User: The target is the head-tail adaptor protein: MRDPRKNPVPGDVLTRFGTTREVTATKQNDRGTVTNVVYRHPAVDLPETEATIASWRGWAKQDAMVVREGTA

The starting antibody Fv is: VH: QVQLVQSGAEVKKPGSSVKVSCKASGYTIHDFVIHWVRQAPGQGLEWIGVILPEYDNKAYNQKFKGRATITADKSTSTAYMELSSLRSEDTAVYYCARPATPNYYNEKSQGVWGQGTLVTVSS VL: QIQLTQSPSSLSASVGDRVTITCSASSSILYVYWYQQKPGKAPKAWIYKTSILESGVPSRFSGSGSGTDYTLTISSLQPEDFATYYCQQIKHLPATFGGGTKVEIK

Here is the predicted structure of the unmutated complex.
């Protein structure tokens, strides 16, 4: 079973401490391994943010909750 | 408890700058947007801008672009708003605010406002 | 940029009255936030995501609406409810406030 906190795909929505991240894209290396996650803040139209997969996982393991799984 | 505590009142001359601080306690500022809002005497609320300290993601009201600078220092849990080239019409109470966010799973996220900082611009 | 128009701009009411304040957006928005402000004090967060009361807000307050039309209702006005109420949208930057509705003693 996929865990969006570890292995995000477009459409995943997670919330932590009142901030919400909606994954809009992922980026991969030549082997297809996800290296970067692009997300937006659905509550406010700030520019999209790009994070490394390591940064995403670090954020998510600190009490992030999965709100919705994407179907990428 | 979540609090936003702002720096004290300031009296400034036209053409100078002011930097208002907003210290957060009871939470980690990098995860939450902080809005800056002002209220001139007897007037309504006016939005200045917003920062999400994570990745320094921010936006400004066009009225203040070029004069307002919003920053955050995650190590001290403090947000700042600097307004340059002050005019008498910039006299107002300046607020920082963290809006409430939706709770999807019994977690509650409070909206909170700082106490306000009166900035008076006069000769 | 989305303009929020609050109506009425002020009203006079008696304790026990039902009060309804409207907030109309110039184009469709996702939610409104409501704030209560008493003279000389900072605004207080009151209602978020259109209808969810902040902690400590009395149940006589309610919020509703969608699209362009939103309301704050006080079912039975109390002395401590005399204040100015502001709506805000923050989703579509620049964030905007309504002009406020002052609720006064009749």
């Amino acid at each position: 079973m996929r865990d969006p906190r570890k292995n995000p795909v477009p459409g995943d929505v997670l919330t932590r401490f009142g901030t919400t991240r909606e994954v809009t894209a992922t980026k991969q290396n030549d082997r297809g391994t996800v290296t970067n996650v692009v997300y937006r803040h659905p509550a406010v139209d700030l520019p999209e943010t790009e994070a490394t997969i390591a940064s995403w996982r670090g954020w998510a393991k600190q009490d992030a909750m999965v709100v919705r799984e994407g179907t990428a | 408890q979540v609090q936003l505590v702002q720096s004290g009142a300031e009296v400034k001359k036209p053409g100078s700058s002011v930097k208002v601080s907003c210290k957060a306690s009871g939470y980690t500022i990098h995860d939450f947007v902080i809005h800056w809002v002002r209220q001139a005497p007897g007037q309504g609320l006016e939005w200045i801008g917003v920062i999400l300290p994570e990745y320094d993601n921010k936006a400004y009201n066009q009225k203040f672009k070029g004069r307002a600078t919003i920053t955050a220092d995650k190590s001290t849990s403090t947000a700042y708003m600097e307004l340059s080239s002050l005019r008498s019409e910039d006299t107002a109470v300046y607020y920082c605010a963290r809006p409430a966010t939706p709770n999807y799973y019994n977690e509650k996220s409070q909206g909170v406002w700082g106490q306000g900082t009166l900035v008076t611009v006069s000769s | 940029q989305i303009q929020l128009t609050q109506s009425p701009s002020s009203l006079s009411a008696s304790v026990g009255d039902r009060v309804t304040i409207t907030c109309s957006a110039s184009s469709s928005i996702l939610y409104v936030y409501w704030y209560q402000q008493k003279p000389g004090k900072a605004p207080k967060a009151w209602i978020y995501k259109t209808s969810i009361l902040e902690s400590g807000v009395p149940s006589r307050f309610s919020g509703s609406g969608s699209g362009t039309d939103y309301t704050l209702t006080i079912s039975s006005l109390q002395p401590e409810d005399f204040a100015t109420y502001y709506c805000q949208q923050i989703k579509h930057l620049p964030a905007t406030f309504g002009g406020g509705t002052k609720v006064e003693i009749k």

Reply: All structures and outcomes here are computed from models of the interface, not measured.

User: Numbering each chain sequentially, what do VH E107I and VL K91N do?

Reply: Predicted binding is weaker, so the start remains the working design. VH Glu107 has no steady contact, whereas VL Lys91 packs against target Pro42 and Ala43 and forms a salt bridge with Asp45. Losing that charge may matter, but the variant cannot be placed reliably.

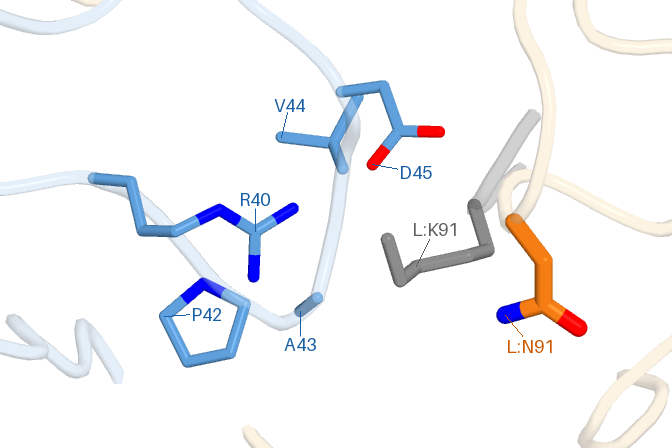
VL K91N is overlaid on the earlier pose, old side chain gray and new orange, with target Arg40 and Pro42 to Asp45 in blue. Each close-up shows one of several predicted models, with close polar atoms joined by dashes; the discussion ignores those that don't recur across predictions.

User: What about VH D31L with VH Y105E?

Reply: The pair is computed to be unfavorable. It removes the VH Asp31 salt bridge to target Arg16 and the VH Tyr105 ring lying against target Met65. The new pose is uncertain, and neither substitution can be blamed alone.

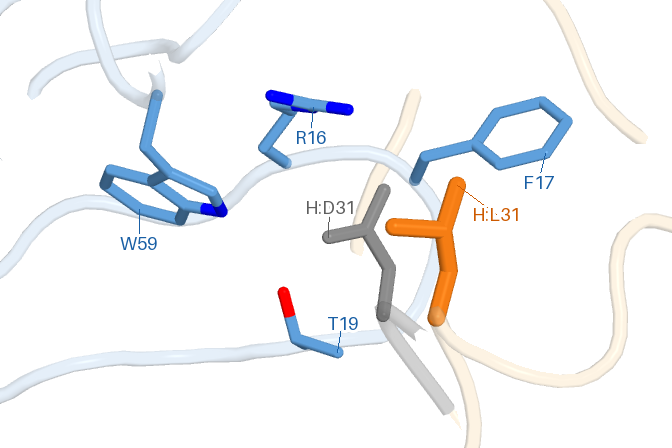
VH D31L is shown with target Arg16, Phe17, Thr19 and Trp59.

User: And VL L93I?

Reply: Predicted affinity decreases. VL Leu93 rests against target Val44, Asp45 and Leu46. Isoleucine branches nearer the backbone and may fit this loop poorly, though no dependable pose confirms that.

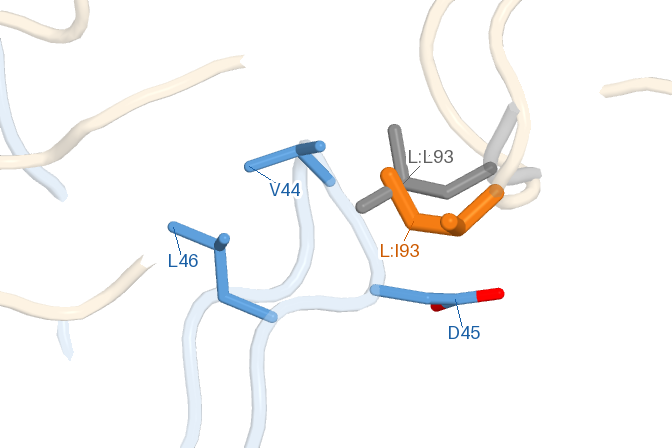
VL L93I appears beside target Val44, Asp45 and Leu46.

User: How does VH L52N fare?

Reply: It is expected to be a weaker binder. VH Leu52 packs against target His41, a contact that polar asparagine may not sustain. The variant's own contacts are unresolved.

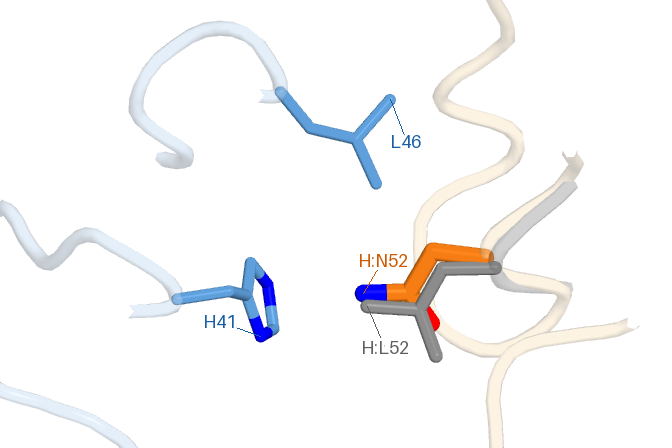
VH L52N is overlaid on the earlier pose near target His41 and Leu46.

User: What about VH Y105G with VL K91G?

Reply: Predicted binding is weaker. Glycines remove the side chains reaching target Met65 and Asp45, and may loosen both binder loops. Without a reliable pose, this remains inference.

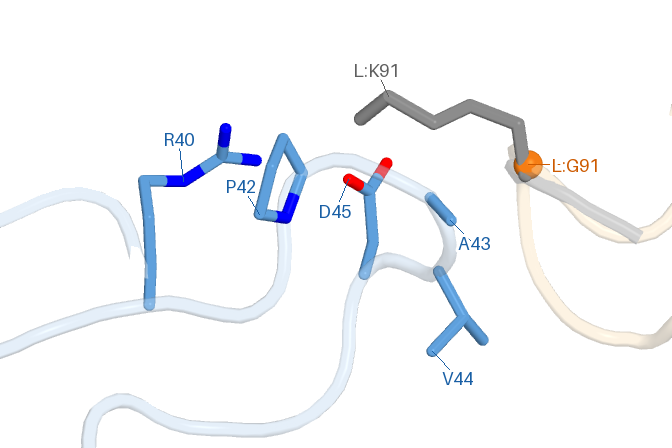
VL K91G is overlaid on the earlier pose near target Arg40 and Pro42 to Asp45.

User: What does VH Y55E do?

Reply: Predicted affinity increases greatly, and this becomes the working design. In CDR-H2, VH Tyr55 touches target Thr49 and hydrogen-bonds to Ser55. Glutamate instead forms a salt bridge with target Arg21 and hydrogen bonds with Tyr39, His41 and Thr49. This cluster of donors appears well suited to a carboxylate, although VH Glu54 gives up its own bridge to target Arg21 in this model.

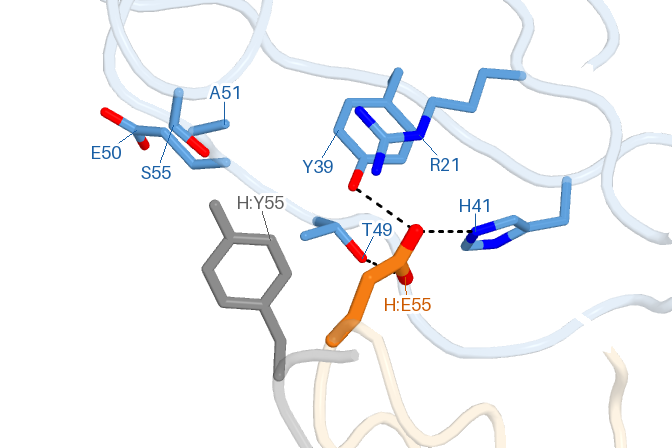
VH Y55E is shown among target residues including Arg21, Tyr39, His41, Thr49 and Ser55.

User: What about VH H30T with VH N103Y?

Reply: Predicted binding is stronger, and both join the working design. Neither old residue has a steady contact. VH Thr30 only grazes target Thr19, while VH Tyr103 in CDR-H3 lies across target Thr15, Thr20, Pro42 and Ala43. That added packing plausibly helps, but this step does not separate the substitutions.

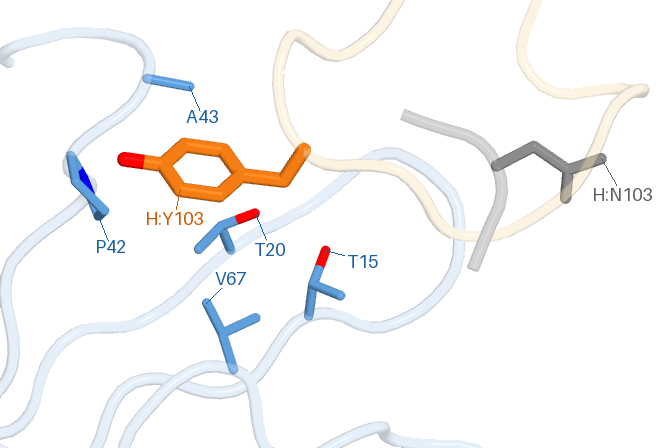
VH N103Y is shown with target Thr15, Thr20, Pro42, Ala43 and Val67, the old binder overlaid on the new pose.

User: And VH Y105M with VL L93Y?

Reply: The pair is computed to be strongly unfavorable and is dropped. VH Tyr105 now has no steady contact, while VL Leu93 still sits against target Val44 to Leu46. Tyrosine may be too bulky there, but no trustworthy pose emerges.

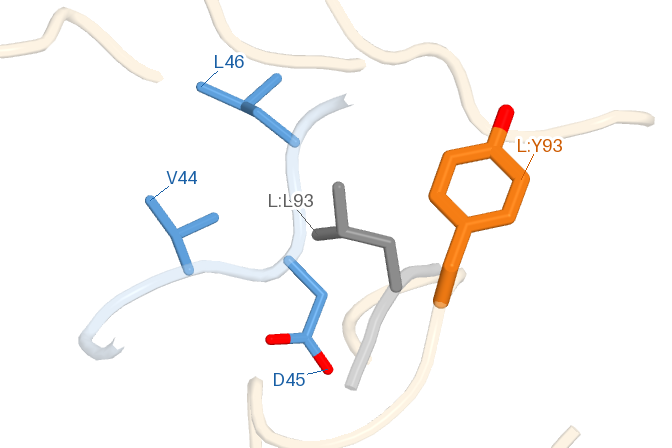
VL L93Y is overlaid on the earlier pose beside target Val44, Asp45 and Leu46.

User: What does VH T30S do?

Reply: Predicted affinity is essentially unchanged, so threonine stays. Either residue merely brushes target Thr19, suggesting the methyl group matters little.

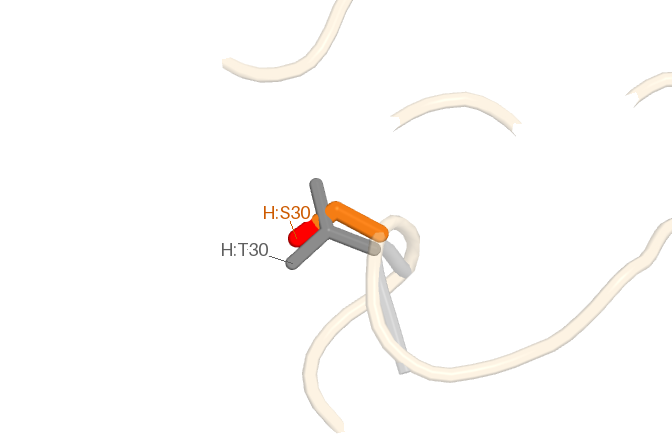
VH T30S is shown with no target residue close enough to draw.

User: How about VH T101E with VL K91E?

Reply: Predicted affinity decreases. VH Glu101 keeps threonine's contact with target Gly18 and adds a hydrogen bond to Thr20. VL Glu91 retains the backbone hydrogen bond to target Asp45 but loses lysine's salt bridge and packing. Placing an acid near an acid may outweigh the gains.

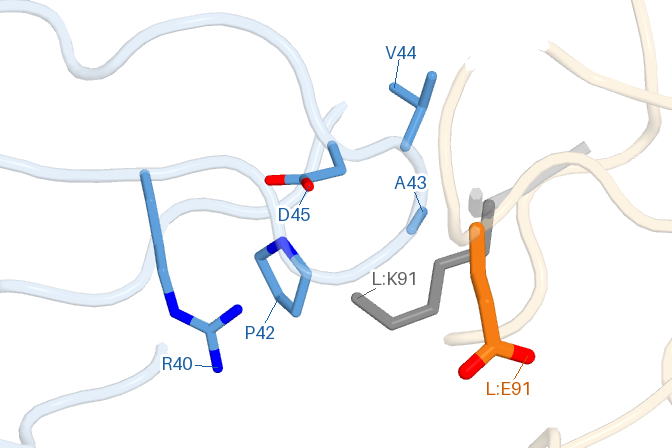
VL K91E appears with target Arg40 and Pro42 to Asp45.

User: And VH F32Y with VH Y105V?

Reply: Predicted binding is about the same, and neither is kept. VH Tyr32 touches target Phe17 as well as the Gly18 that phenylalanine reaches. VH position 105 has no steady contact either way, which may explain its tolerance of valine.

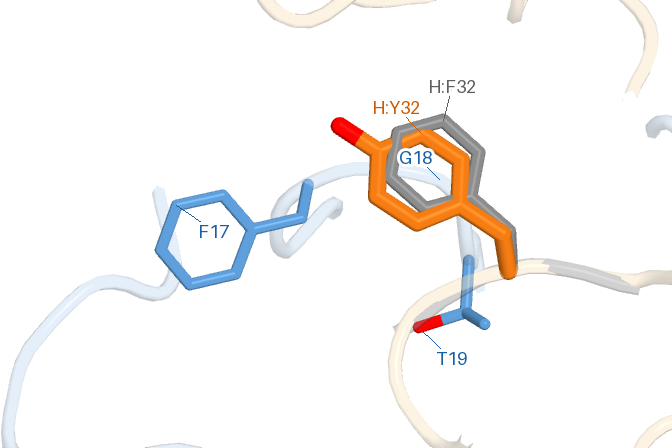
VH F32Y is shown with target Phe17, Gly18 and Thr19.

User: What about VH N57V?

Reply: It is expected to be a much weaker binder. VH Asn57 packs against target Leu46 and hydrogen-bonds to Thr49 and the Pro47 backbone. Valine's side chain cannot form such bonds, a likely cause, though the variant's placement is uncertain.

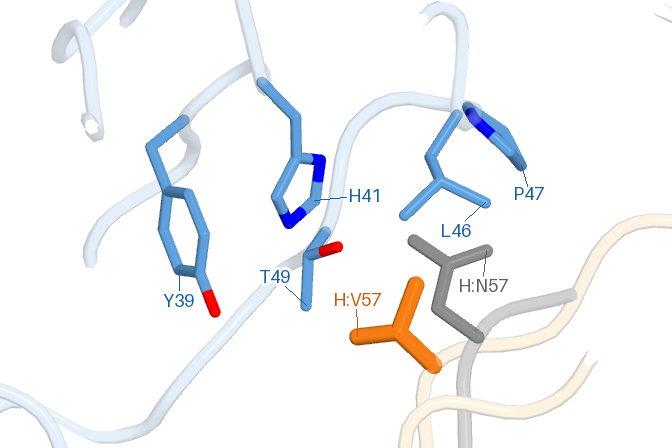
VH N57V appears with target Tyr39, His41, Leu46, Pro47 and Thr49.

User: How does VH T101D fare?

Reply: It is computed to be roughly neutral and is not kept. Aspartate preserves the packing against target Gly18 and adds a hydrogen bond to its backbone, but VH Asp31 loses its own bond there. These changes may cancel.

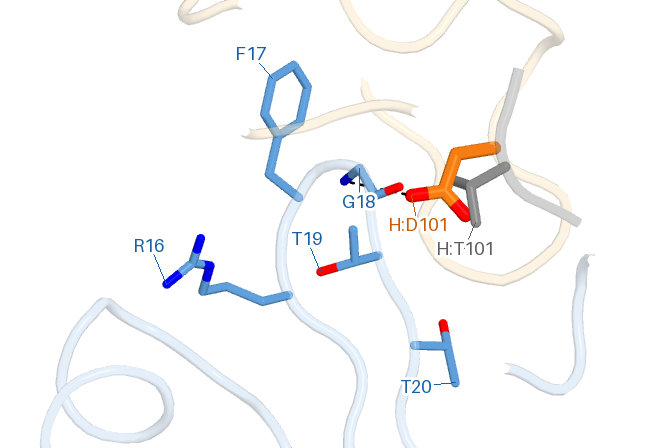
VH T101D is shown beside target Arg16 to Thr20.

User: And VH E55D?

Reply: Predicted binding is weaker. Aspartate only skims target Tyr39 and Thr49, losing glutamate's hydrogen bonds and its salt bridge to Arg21. The charge is identical, so reach seems to be what matters.

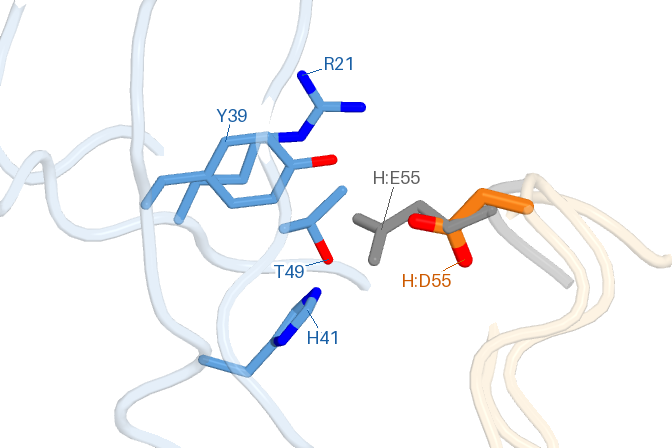
VH E55D appears with target Arg21, Tyr39, His41 and Thr49.

User: What about VH F32R with VH T101V?

Reply: This step is computed to be unfavorable. Both positions still touch target Gly18, so their own contacts do not explain it. Elsewhere, the backbone bonding of VH Asp31 shifts and VH Glu55 loses packing against target His41, which may contribute.

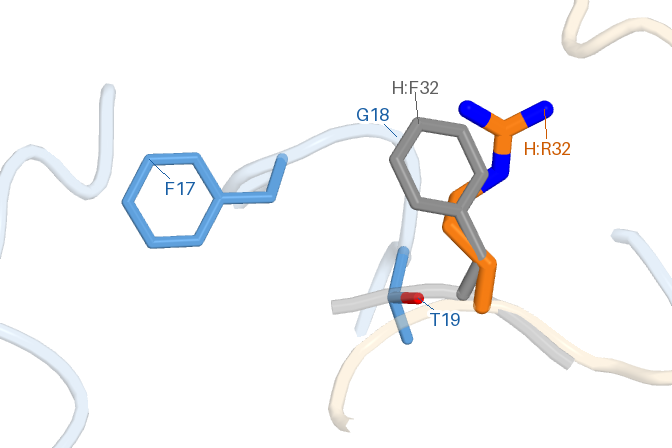
VH F32R is shown with target Phe17, Gly18 and Thr19.

User: What does VH T101N do?

Reply: Predicted affinity increases, and the substitution enters the working design. Where threonine only rests against target Gly18, asparagine also hydrogen-bonds to Thr15, Thr20 and the Phe17 backbone. Its amide both donates and accepts hydrogen bonds, which may explain its advantage over the similarly sized aspartate.

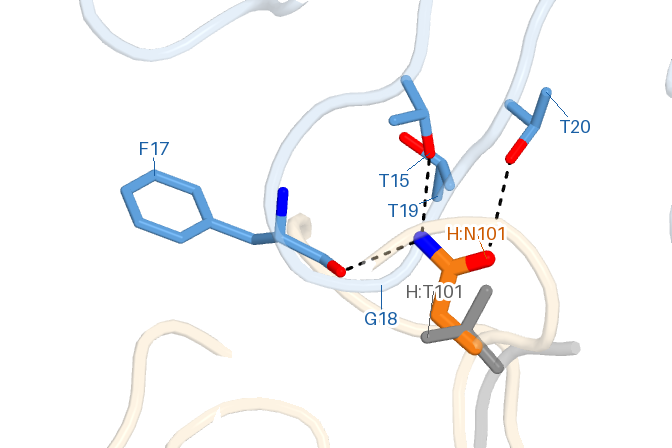
VH T101N appears with target Thr15 and Phe17 to Thr20.

User: Which design is best overall?

Reply: The one carrying VH H30T, Y55E, T101N and N103Y, expected to be a much stronger binder than the start: VH: QVQLVQSGAEVKKPGSSVKVSCKASGYTITDFVIHWVRQAPGQGLEWIGVILPEEDNKAYNQKFKGRATITADKSTSTAYMELSSLRSEDTAVYYCARPANPYYYNEKSQGVWGQGTLVTVSS VL: QIQLTQSPSSLSASVGDRVTITCSASSSILYVYWYQQKPGKAPKAWIYKTSILESGVPSRFSGSGSGTDYTLTISSLQPEDFATYYCQQIKHLPATFGGGTKVEIK

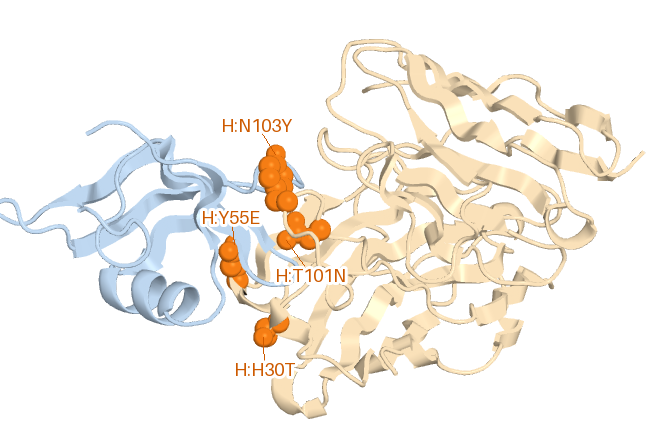
The whole complex shows the target pale blue, the binder pale orange and the side chains differing from the start as orange spheres.

User: What does this target want from a binder?

Reply: The predictions favor polar side chains with suitable reach: glutamate at VH 55 for target Arg21, Tyr39, His41 and Thr49, asparagine at VH 57 for target Pro47 and Thr49, and asparagine at VH 101 for target Thr15, Phe17 and Thr20. They also favor leucine for packing at VH 52 and VL 93.

On the less direct evidence of paired substitutions, they favor tyrosine at VH 103, aspartate at VH 31 facing target Arg16, and lysine at VL 91 facing target Asp45. VH 30, 32 and 105 tolerate some change.

They disfavor shortening VH Glu55, replacing the VH Asn57 amide with a hydrophobic group, reshaping VL Leu93 and, probably, removing the positive charge at VL 91.